# Mutating a minibinder against a DUF4873 protein

The target was a DUF4873 domain-containing protein from Mycobacteriaceae, possibly just one domain of it.

Target sequence: MSDLYDGPATVSVRGVERTVRVQLCGRLDPIDGRYHWQGTVYDALPEGTKLPQPATLSVGGSSADARITERPPQGGYSVTGVGSPPFPLPEFALT

Starting minibinder: SFSKEEIIRIHKEVIEELVKEYGLPKEAEDEMVREAVKVVRSGKNPSHYFIYLFPIIWKVFRKYAPDADDDSFRELQRLFKRLYREALRRN

Computed backbone of the complex, before any changes:
Amino acid sequence: MSDLYDGPATVSVRGVERTVRVQLCGRLDPIDGRYHWQGTVYDALPEGTKLPQPATLSVGGSSADARITERPPQGGYSVTGVGSPPFPLPEFALT
Amino acid sequence: SFSKEEIIRIHKEVIEELVKEYGLPKEAEDEMVREAVKVVRSGKNPSHYFIYLFPIIWKVFRKYAPDADDDSFRELQRLFKRLYREALRRN
């Protein structure tokens, strides 16, 4: 079962921030035991951005290292990361 | 809303129920609990404790179920998540 986040985020490329819309998902991978997450950034990146591109992706108060890899045929920019994602896992939220 | 001690108690409850479901020995339960305490006290995002803890639970589980496969991984993960949601509702 995969986790999903669809909503606003901040992407930072070389210190330049943009408010963007993202659709991200992730799961624990039994092969390496690590959390892998990926998805799409739907808004323009800073001018002069070349791919692949290291970035920081933030949702609320949480940030994660990311890599913006390419433009998929369906639009936007593909993004990936390994480890803690930038989005909360609501199943485990303490509310 | 929950203190760290309350969160630790919740994780202890989940681990106890999980160990009971699979008939694991007390030794396995104690190891899993020790790792849960470390994760809760680590200062990480509480919604992400699962990401750090579950790989360790899986490693301990495999000591007692060496033939466990990817289906077992997914089943154990689903069980942990369900027990955690239930424990949160009770507390």

All structures and changes in binding described here are a computer model's predictions, not experimental observations.

1. The first variant carried N45D, in a binder loop where the asparagine hydrogen-bonded to the target's S62. It ranked about level with the starting design, which remained the parent. Aspartate made the same hydrogen bond, so in this setting the contact seemed to accept either an amide or a similarly sized carboxylate.

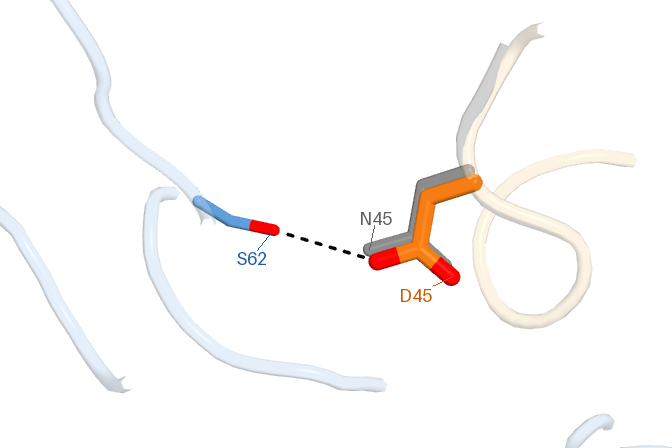
N45D beside the target's S62, with the old side chain in gray, the new one in orange and target residues in blue. Throughout, dashed lines are the polar contacts of just the one model drawn; the text follows the consensus of the predictions, so the two can differ.

2. P55A replaced a proline in the binder's helix 3 that only grazed the target's L28 and G33. The variant ranked worse and was dropped. Alanine kept just a faint touch on G33. The binder's W58 gained a hydrogen bond to the backbone of target P30, but its S47 lost hold of target L89, and its F50 left L28. Proline often bends a helix, so it may have been positioning its neighbors.

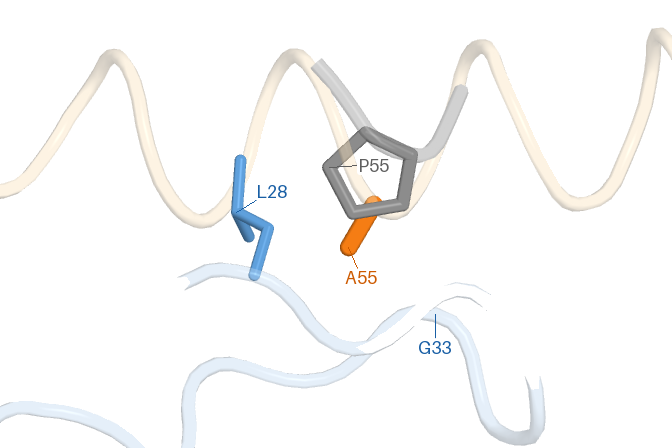
P55A with the target's L28 and G33.

3. F50R, also in helix 3, swapped out a phenylalanine that lay against the target's L28 and F92. This one ranked better and became the parent. Arginine formed salt bridges with the target's D3 and E91 and rested along L89 and E91, while the binder's S47 and H48 made new hydrogen bonds to the target backbone. The site has acidic groups beside hydrophobic ones, which probably suits a long carbon chain with a positive tip.

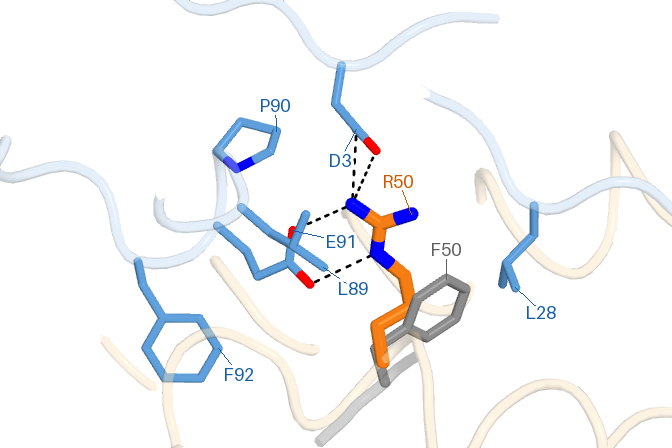
F50R among the target's D3, L28, L89, P90, E91 and F92.

4. In the binder's helix 4, Q77M changed a glutamine that just brushed the target's L28. The result ranked far worse, and the parent stayed. The model could not place this variant on the target with confidence, leaving no contacts to explain the drop.

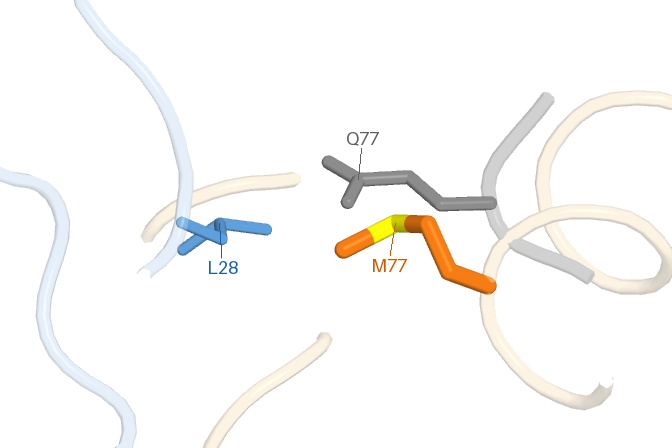
Q77M near the target's L28.

5. F54L put leucine in place of a helix 3 phenylalanine that sat against the target's L28. It ranked far worse and was discarded. Leucine still reached L28, but the binder's S47 lost its backbone hydrogen bond to target L89 and its contact with F92, and its H48 came away from S84. The broad, flat ring may have helped seat the whole helix in a way a smaller branched side chain could not.

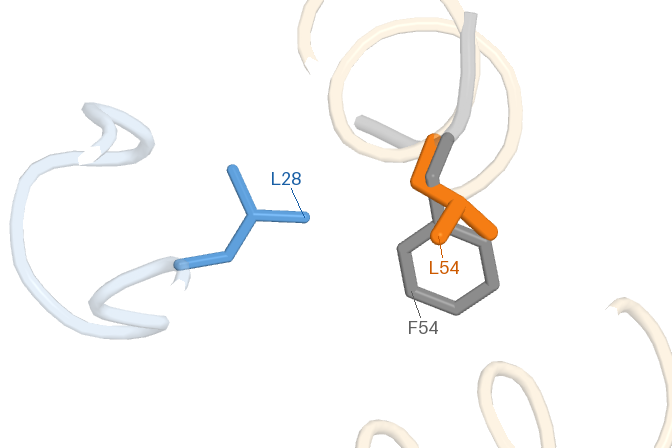
F54L next to the target's L28.

6. D69S altered the binder loop just before helix 4, where the aspartate had no lasting contact with the target. The variant ranked far below the parent and was not kept. Serine made no steady contact either, and the backbone hydrogen bond between binder S47 and target L89 disappeared. The contacts offer little explanation for so large a fall, though the aspartate may have supported the binder's own structure.

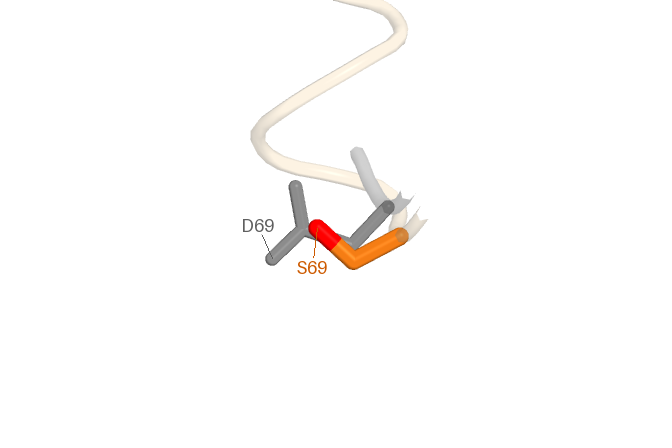
D69S, with no target residue close enough to be drawn.

7. L88K exchanged a helix 4 leucine, in contact with the target's F92, for lysine. It ranked far worse, leaving the parent unchanged. Lysine hydrogen-bonded to the backbone of the target's E91 and A93 and touched L94, but it no longer met F92. The binder's S47 also lost F92, along with its backbone bond to L89. The new polar contacts were probably poor compensation for hydrophobic cover on that ring.

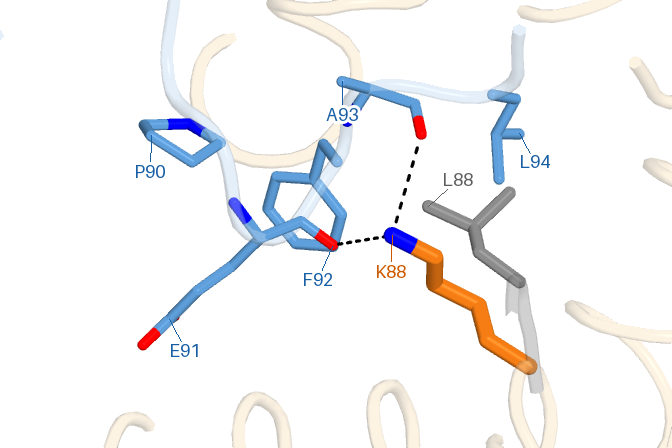
L88K with the target's P90, E91, F92, A93 and L94.

8. S47A removed the hydroxyl from a helix 3 serine that nestled against the target's P88 and F92 and shared a backbone-to-backbone hydrogen bond with L89. The ranking was essentially unchanged, and serine was retained. Alanine preserved all of these contacts, which suggests that this parent relied on the position's backbone and small size more than on the hydroxyl.

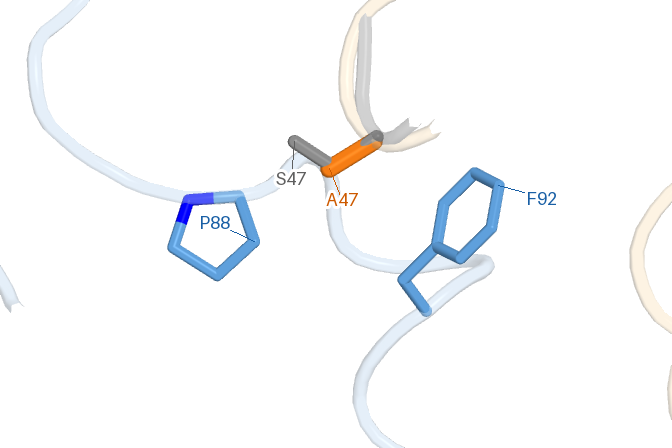
S47A beside the target's P88 and F92.

9. S47P put proline in place of the same binder serine, with its contacts to the target's P88, L89 and F92. This variant ranked far worse and was set aside. No reliable pose emerged. Unlike serine and alanine, proline has no backbone NH to donate and restricts the chain's shape, and either difference could have broken the pairing with L89.

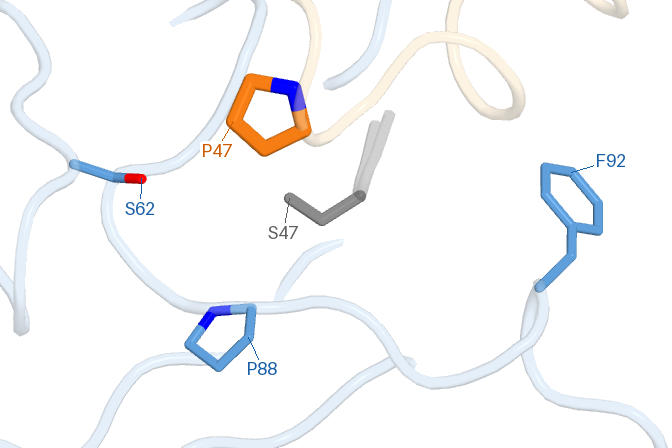
S47P with the target's S62, P88 and F92.

10. F73L shortened a helix 4 side chain that had leaned on the target's L28 and P30. It ranked better and took over as the parent, alongside F50R. Leucine touched only P30. Elsewhere, the binder's F2 and I7 reached target F92 and its I51 reached L28, while some contacts went, including a salt bridge from binder K81 to target D3. Removing the ring may have let the binder settle into a better overall fit.

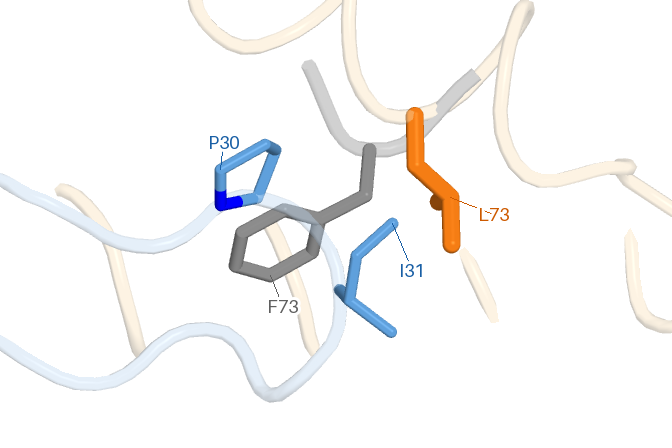
F73L near the target's P30 and I31, with the old binder laid onto the new pose.

11. R50F restored the binder's original phenylalanine in place of the arginine that formed salt bridges with the target's D3 and E91. The reversal ranked far worse, so arginine stayed. The model found no dependable arrangement for the complex. Together with variant 3, this suggests that pairing with the acidic patch helped anchor the binder.

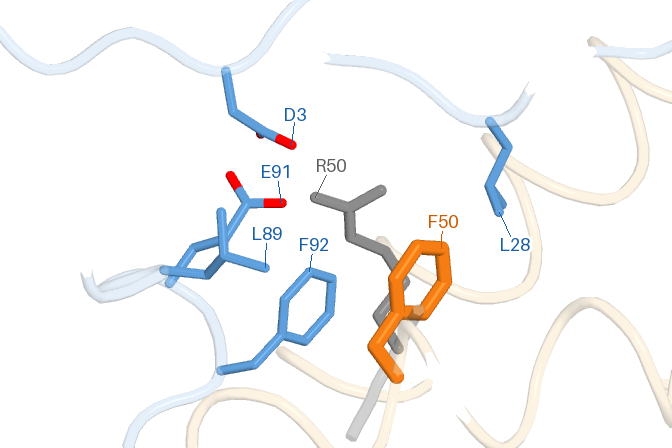
R50F among the target's D3, L28, L89, E91 and F92.

12. N45D was tried again on the current parent, whose asparagine still hydrogen-bonded to the target's S62. This time it ranked far worse and was rejected. There was no trustworthy pose, and so no contacts to show why. The same mutation had been neutral in the starting design, so tolerance for the negative charge apparently depended on the rest of the binder.

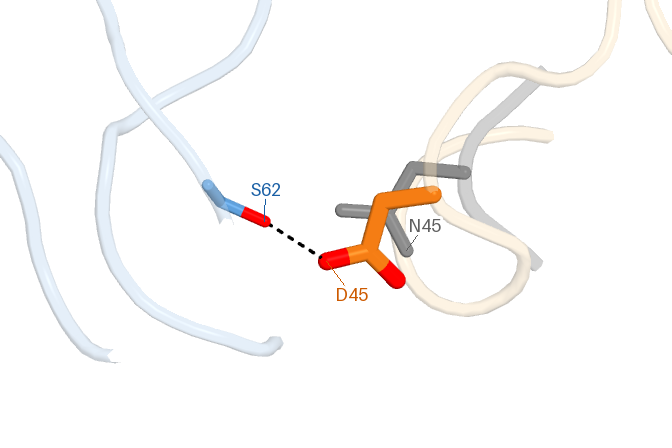
N45D beside the target's S62.

13. Y84A cut back a helix 4 tyrosine that rested on the target's F92. The variant ranked worse and went no further. Alanine hardly reached the target's F92 and L94, and the binder's R50 lost its salt bridge to E91. A methyl group was probably too small to support this hydrophobic stretch of the target.

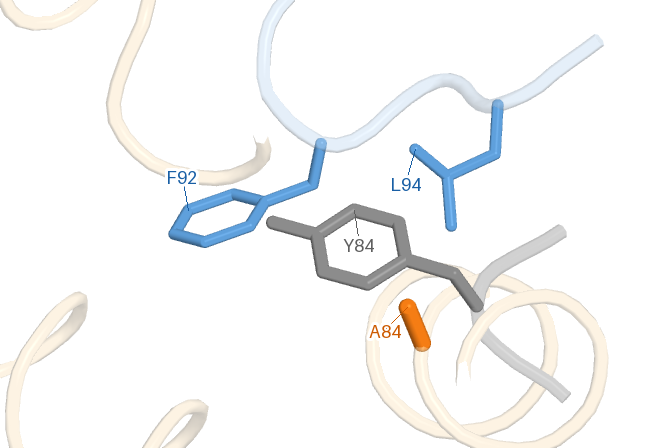
Y84A with the target's F92 and L94.

14. L73M offered methionine in place of the binder leucine that touched the target's P30. The two designs ranked about the same, and leucine was kept. Methionine met P30 as well, so the position appeared content with either medium-sized aliphatic side chain.

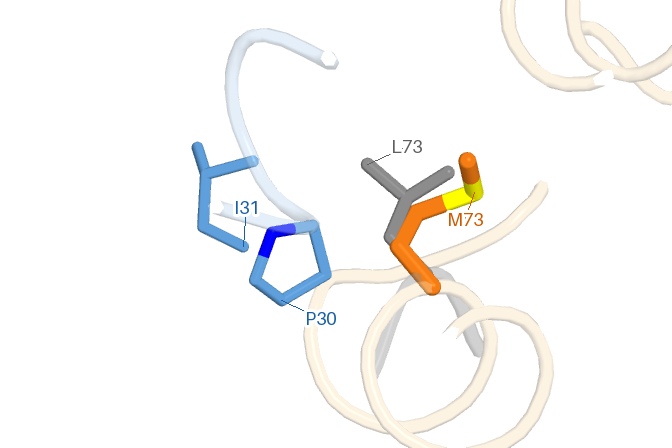
L73M near the target's P30 and I31.

15. F54M replaced the helix 3 ring, which by now spanned the target's L28, P30 and G33. It ranked far worse than the parent and was dropped. Methionine held only L28, and the pose shifted, undoing the contacts that binder F2, I7 and I51 had gained in variant 10. With leucine also having fared badly here, hydrophobicity alone seemed insufficient, and the ring's shape probably mattered.

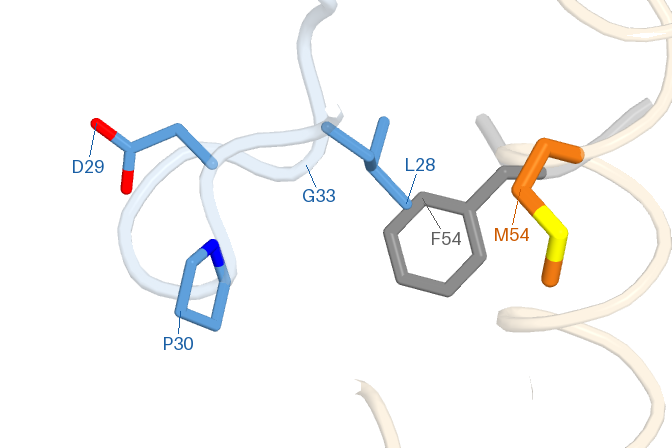
F54M with the target's L28, D29, P30 and G33.

16. Q77F replaced the helix 4 glutamine, which in this parent touched the target's P30 and hydrogen-bonded to the backbone of L28. The variant ranked better and became the parent. Phenylalanine lay across L28 and P30. The binder's L73 and R74 let go of P30, and its R50 traded the E91 salt bridge for a hydrogen bond to the backbone of A93. A rigid ring may cover this nonpolar patch especially well. Methionine had ranked far worse here, although in an earlier parent that still had F73, so ring shape and available room could both have contributed.

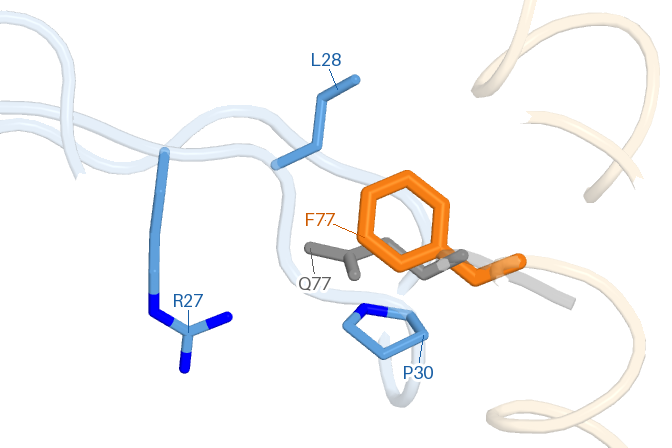
Q77F with the target's R27, L28 and P30.

The best design overall combined F50R, F73L and Q77F. It ranked far better than the starting design, and its interface was predicted with confidence.

Final sequence: SFSKEEIIRIHKEVIEELVKEYGLPKEAEDEMVREAVKVVRSGKNPSHYRIYLFPIIWKVFRKYAPDADDDSLRELFRLFKRLYREALRRN

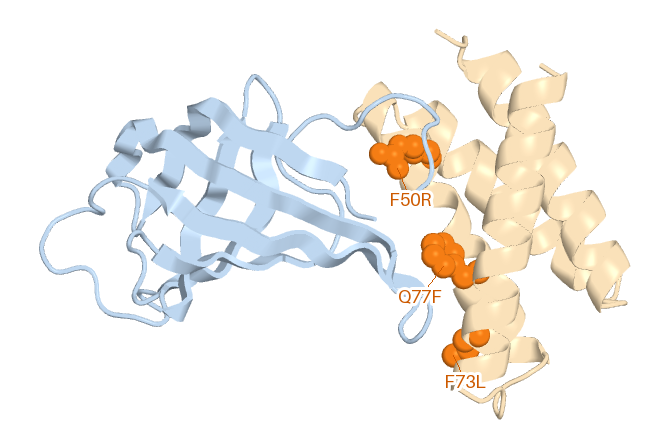
The whole final complex, with the target in pale blue, the binder in pale orange and the side chains that differ from the start as orange spheres.

The predictions favor a binder that grips two parts of this target. On the patch from target L28 to G33, they favor aromatic rings at binder positions 54 and 77, proline at 55, and leucine or methionine at 73, which lay against target I31 in the final design.

Along the target's tail, from S84 onward, they favor arginine at binder position 50, where it can pair with target D3 while following the stretch from L89 to L94. Position 47 suits a small residue whose backbone is free to hydrogen-bond to target L89. Large hydrophobic side chains, tyrosine at 84 and leucine at 88, cover the target's L94 and F92.

The changes to avoid, by the same predictions, are leucine or methionine at binder position 54, phenylalanine at 50, proline at 47, alanine at 55 or 84, and lysine at 88. Methionine at 77 also fared badly in the one parent where it was tried. N45 and D69 are best left alone: aspartate at 45 was tolerated only in the starting design, and replacing D69 with serine was costly even though neither residue steadily touched the target.